Biochemist: The target is the viral A-type inclusion protein from Lewinellaceae.

Target sequence: MKFLYLFSLMLLLTACGNAESDAADSAEERAVTAAQEAAYSSMMEGHDRVMDQMGQITQAQRTITEQLTTGGHGEDYRELLLAANEQLEDADDAMMAWMNGHRPLDELRANMKEEEIMNFIRERTRAIADVEADIKTSLANAEQILTNEDHEHMDGDDHNH

Starting minibinder sequence: SREELEKRVEELDAEIKAIFDAVAQVRKEGGDSKDAKEEVRALRWKLKDVLFAHKQTLKKKLA

Backbone model:
């Protein structure tokens, strides 16, 4: 009886040790999975914020294009409109490039090691933040230039050149 | 023709607005649910193609 209890205790200790090691490995895997999902979600929140601003980009470019095609502006103001439109286009192109480089998390997990996945997401998160900065800067510049058009309105239209 | 390009820009503007309205509606109804997030993302990937077409149409108007 004492021997059977001792063998049962040793088997329980072995099973408990294996179960604790398996539980620790599973907990670490869940933590790694959760960290990847959190980082990926944060990156995609940046994408979502930028996409919410893209309507403003298209409206600014439409407005500038209308001003450039209807005329009635001096050459200096026309050059400001062209530069503002180019800046908006560059910001839009940067967003398109970011989206074209997008890889779903499942694809990353299938093709990369843990550290490579986190490095990829980190780099993409920085890149989308840079795109957002470019968008905000281009929109602010376009708004400032288009607001200044209002004070040129009176002379340009009257001359009909 | 210039009139054809302007009509195309107007159509694309309307489509862009419709996609943003759809995103807002999905968020309002579904909040932060997984299904709502997936639907919003699908709409935003569609928006990418419409934004590209809009930009290309504006470039033709300037040419």

Structural biologist: All the structures and outcomes here are computed predictions, untested by experiment.

Biochemist: Is it correct to say that the binder's E6L variant outperforms the starting design?

Structural biologist: No, it is predicted to underperform. Binder Glu6 forms a salt bridge with target Arg62, though it also lies near the like-charged Glu66. Leucine makes no stable contact, so losing the bridge probably outweighs any relief from repulsion. The start remains the parent sequence, which only an improvement replaces.

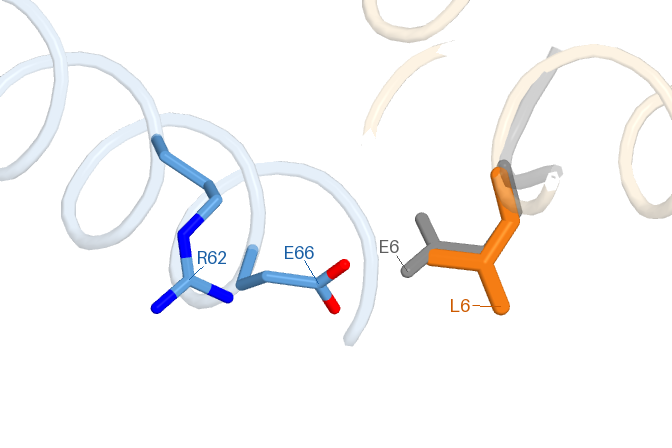
E6L near target Arg62 and Glu66, with the old side chain gray, the new one orange and target residues blue. The close-ups each come from a single predicted structure, whose polar contacts are dashed; the discussion ignores those that don't recur across predictions.

Biochemist: Does L62Y leave affinity intact?

Structural biologist: No, predicted affinity drops sharply. Binder Leu62, near the end of helix 2, rests against target Thr65 and Leu68. The tyrosine variant cannot be placed reliably, perhaps because its ring is too bulky there.

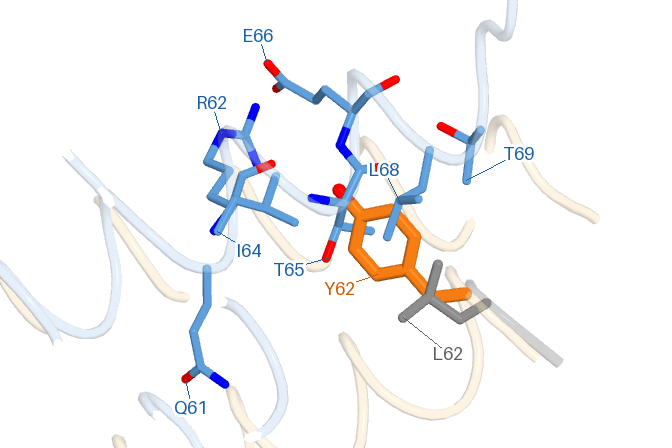
L62Y laid onto the parent's pose, near target Thr65, Leu68 and Thr69.

Biochemist: Does K55R strengthen the binder's hold?

Structural biologist: No, modelled binding stays roughly where it was. Binder Lys55, in helix 2, lies against target Glu89 and Asp92 and forms salt bridges with Asp92 and Asp93. Arginine keeps the bridges and the Glu89 packing, and its added hydrogen bond to the Glu89 backbone brings no clear gain. Lysine stays.

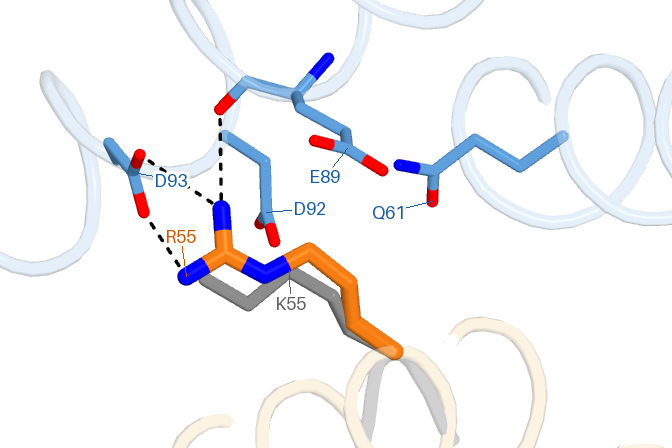
K55R with target Glu89, Asp92 and Asp93.

Biochemist: What is the verdict on L58A?

Structural biologist: Detrimental, by prediction. Binder Leu58, in helix 2, nestles against target Gln61, Arg62 and Thr65. Alanine is probably too short to fill that space, and the variant's binding arrangement is uncertain.

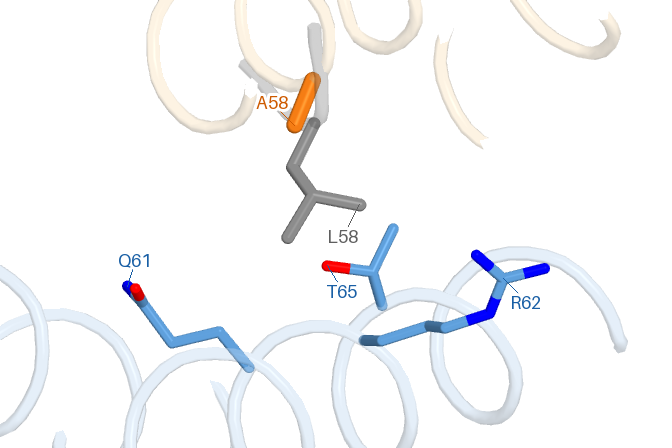
L58A with target Gln61, Arg62 and Thr65.

Biochemist: Does the L47F variant outperform the parent sequence?

Structural biologist: No, it is expected to underperform. Binder Leu47, in helix 2, makes a hydrophobic contact with target Met51. Phenylalanine is hydrophobic too, yet gives no dependable pose, which suggests that size or shape matters here.

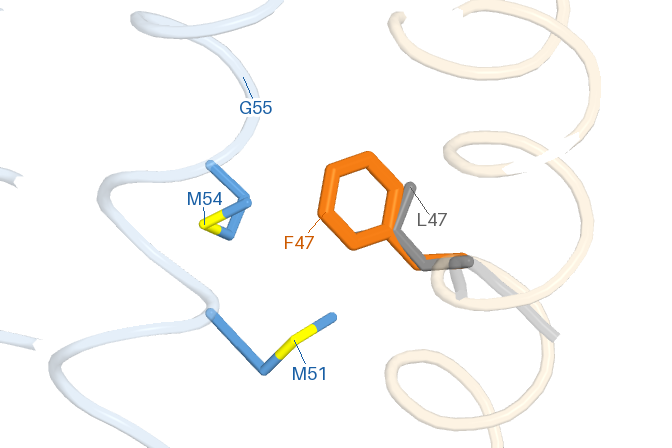
L47F with target Met51, Met54 and Gly55.

Biochemist: Does affinity survive K55N?

Structural biologist: No, computed affinity falls steeply, and the binder's placement becomes unclear. Short, neutral asparagine may lose both the packing against target Glu89 and the attraction to Asp92 and Asp93. This step cannot separate those effects.

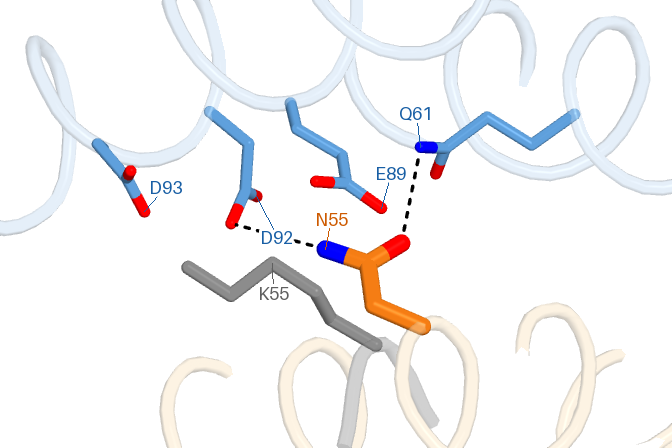
K55N with target Glu89, Asp92 and Asp93.

Biochemist: Does E6Q tighten binding?

Structural biologist: No, predicted binding gets much weaker, with no trustworthy pose. Glutamine resembles glutamate in size but cannot form the salt bridge from helix 1 to target Arg62. That again points to the charge, though the contacts don't explain why it fares worse than leucine.

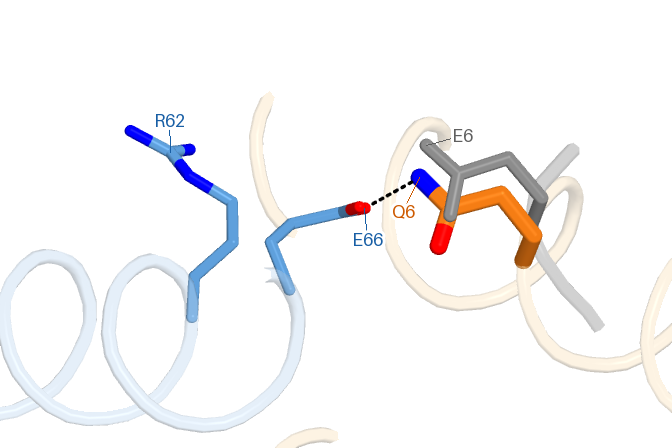
E6Q with target Arg62 and Glu66.

Biochemist: Your verdict on L58D?

Structural biologist: Strongly detrimental in the prediction, which leaves the pose unresolved. Aspartate might seem a partner for target Arg62, but replacing leucine's packing there and against Gln61 and Thr65 probably means partly burying a charge, which is costly.

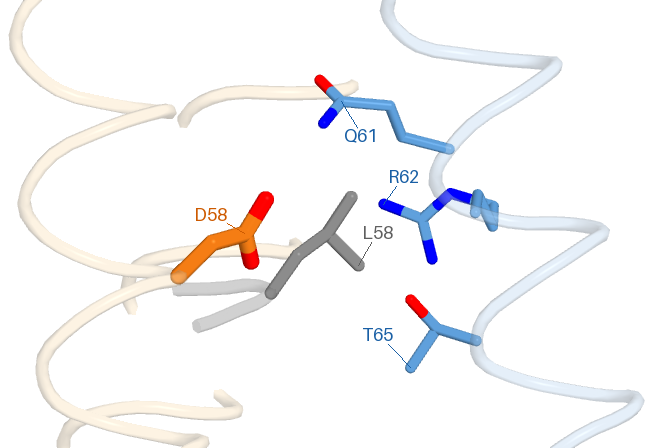
L58D with target Gln61, Arg62 and Thr65.

Biochemist: Is it fair to say that H54Y outperforms the parent sequence?

Structural biologist: Yes, it is predicted to bind better. Binder His54, in helix 2, touches target Thr58. Tyrosine keeps that contact and also reaches Arg62, plausibly because its larger ring offers more packing surface. Binder Asp13 also gains a hydrogen bond to target Gln59. H54Y joins the parent sequence.

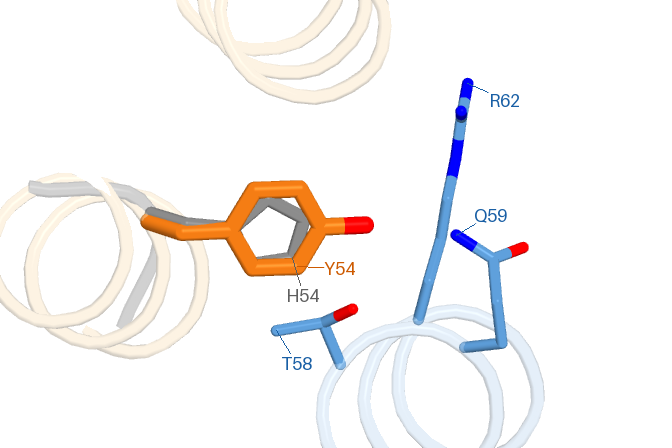
H54Y with target Thr58, Gln59 and Arg62.

Biochemist: Does K48F preserve affinity?

Structural biologist: No, modelled affinity drops a long way. Binder Lys48, in helix 2, lies along target Met96 and Met99 and hydrogen-bonds to Asn100. Phenylalanine yields no convincing pose. It might suit the methionines, but the site seems to need lysine's flexibility or polar tip.

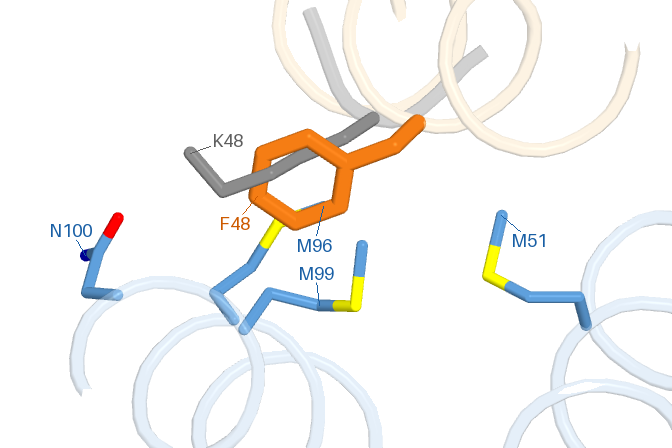
K48F with target Met96, Met99 and Asn100.

Biochemist: Does L58W strengthen the grip on the target?

Structural biologist: No, binding is predicted to be far weaker, and the variant has no reliable placement. Tryptophan is probably too large for the space leucine occupies beside target Gln61, Arg62 and Thr65.

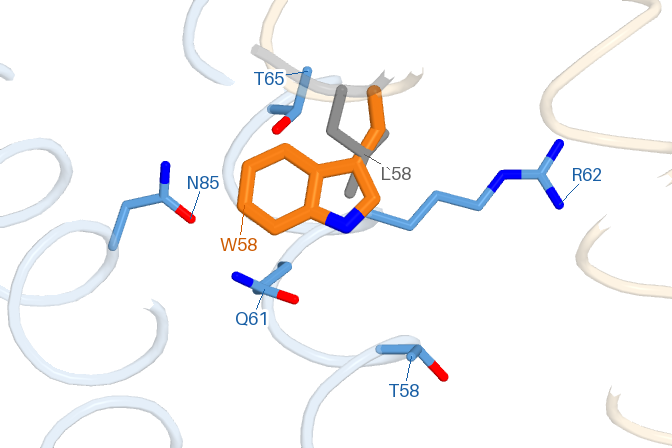
L58W laid onto the parent's pose, near target Gln61, Arg62 and Thr65.

Biochemist: And the verdict on L51I?

Structural biologist: Beneficial, as modelled. Binder Leu51, in helix 2, sits against target Met54 and Met96. Isoleucine keeps both and adds target Thr58. It branches closer to the backbone, which seems to fit the same hydrophobic bulk better to this surface. L51I is carried forward with H54Y.

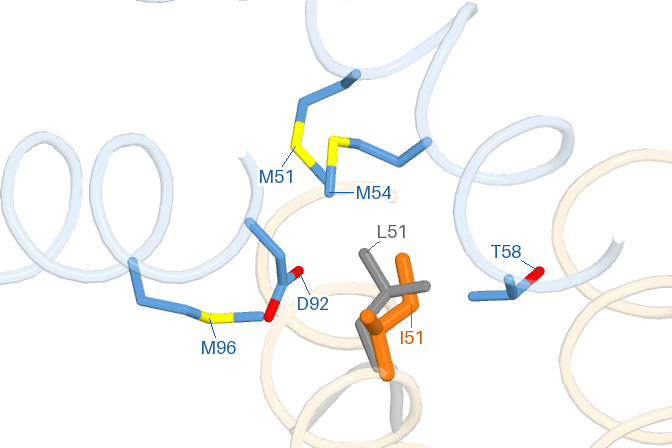
L51I with target Met54, Thr58 and Met96.

Biochemist: Does the L58I variant beat this parent sequence?

Structural biologist: No, it is predicted to fall far behind. Its pose is too uncertain to read contacts from, but the early branch may spoil leucine's fit against target Gln61, Arg62 and Thr65. The same swap can have opposite effects at two sites on one helix.

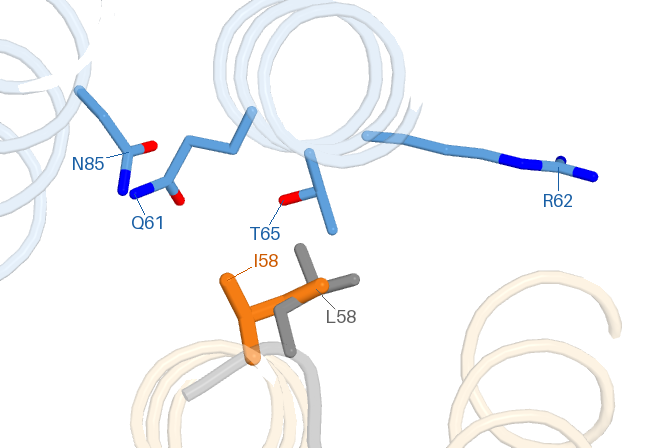
L58I with target Gln61, Arg62 and Thr65.

Biochemist: Does R44F leave affinity unchanged?

Structural biologist: No, predicted affinity actually rises greatly. Binder Arg44, in helix 2, lies against target His47, Asp48 and Met51, with salt bridges to Asp48 and Asp52. Phenylalanine gives up the bridges but keeps the packing, while binder Arg41 gains a contact with target Asp48. A ring apparently suits the histidine and methionine enough to outweigh the lost charge. R44F enters the parent sequence.

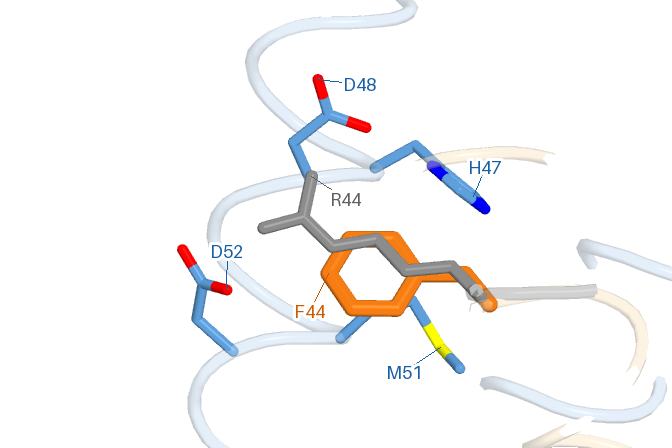
R44F with target His47, Asp48, Met51 and Asp52.

Biochemist: On this new parent sequence, does L58W strengthen binding?

Structural biologist: No, computed binding gets weaker. Tryptophan still meets target Arg62 and Thr65 but trades Gln61 for Glu66. In helix 1, binder Val9 loses its contact with target Arg62, Asp13 its hydrogen bond to target Gln59, and Ile16 its contact with target Thr58. The large ring may be pushing that helix away.

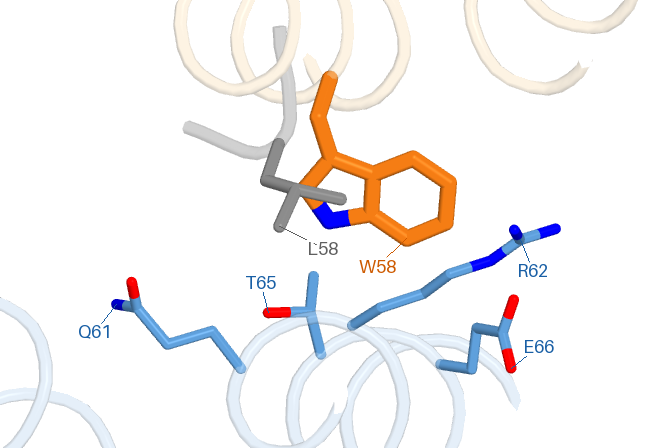
L58W with target Gln61, Arg62, Thr65 and Glu66.

Biochemist: How do you judge K55H?

Structural biologist: Neutral, by prediction, so lysine stays. Histidine still rests on target Glu89 but loses the salt bridges to Asp92 and Asp93, which look dispensable in this parent sequence. Lysine, arginine and histidine share the Glu89 packing, so that may be what asparagine lacks.

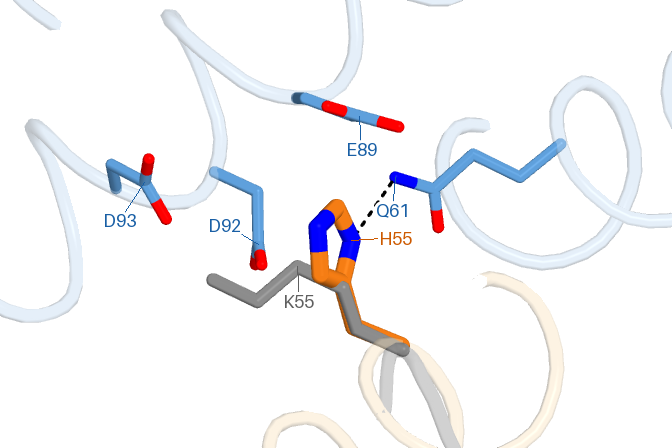
K55H with target Glu89, Asp92 and Asp93.

Biochemist: Would you say F52D outperforms the parent sequence?

Structural biologist: No, predicted performance is on par. Binder Phe52, in helix 2, only grazes target Met96, and aspartate makes no lasting contact. Binder Ile51 also loses its contact with Met96, at no evident cost. Position 52 appears peripheral, and the mutation is not kept.

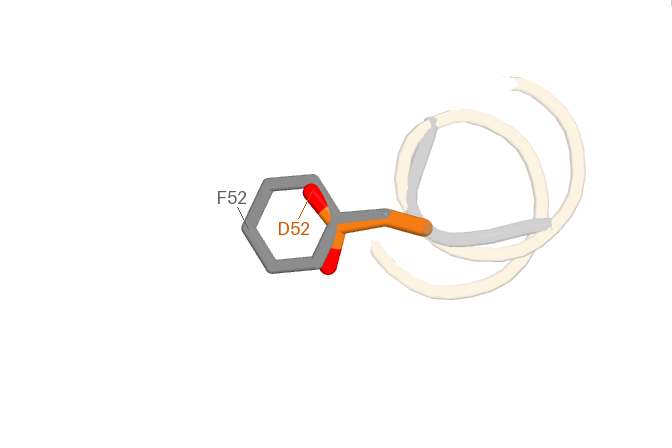
F52D, with no target residue close enough to be drawn.

Biochemist: Does L47W leave affinity intact?

Structural biologist: No, expected affinity drops heavily. Leucine touches target Met51, and tryptophan reaches Met54 and Met99 as well. However, binder Ile51 loses target Met54, binder Phe20 loses target Asp52, and binder Asp13 loses its hydrogen bond to target Gln59. As with phenylalanine here, extra bulk probably disturbs the surrounding fit.

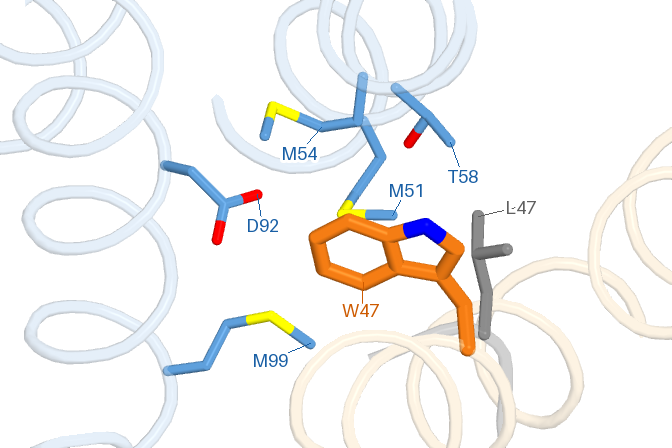
L47W with target Met51, Met54 and Met99.

Biochemist: Which design comes out best overall?

Structural biologist: The one combining R44F, L51I and H54Y. It is predicted to bind far better than the start, and its interface is modelled with confidence.

Its sequence: SREELEKRVEELDAEIKAIFDAVAQVRKEGGDSKDAKEEVRALFWKLKDVIFAYKQTLKKKLA

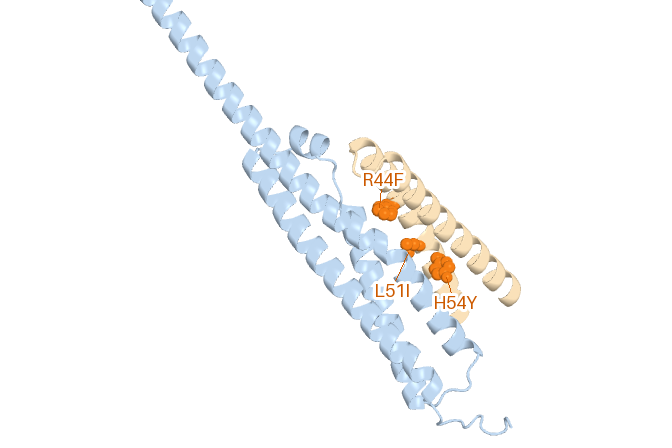
The whole final complex, with the target pale blue, the binder pale orange and the side chains changed by R44F, L51I and H54Y as orange spheres.

Biochemist: So what does this target want from a binder?

Structural biologist: The predictions favor closely fitted, largely hydrophobic packing along binder helix 2. That means Phe44 against target His47, Asp48 and Met51, Ile51 against target Met54, Thr58 and Met96, and Tyr54 against target Thr58 and Arg62. Leucine is preferred at binder positions 47, 58 and 62.

Among the binder's charged residues, they favor Lys48, which combines packing with a hydrogen bond, and Glu6, although its salt bridge is not among the final design's contacts. Position 55 accepts lysine, arginine or histidine, each reaching target Glu89.

Binder Val9, Asp13, Ile16, Phe20 and Trp45 add further contacts, and Arg27, Arg41 and Lys59 pair with target Asp52, Asp48 and Glu89 respectively, but no step tests those positions.

The predictions argue against aromatic rings at binder positions 47, 48 and 62, neutral replacements for Glu6, and asparagine at 55. Binder Leu58 looks especially demanding, since smaller, larger, charged and differently branched replacements all weaken predicted binding.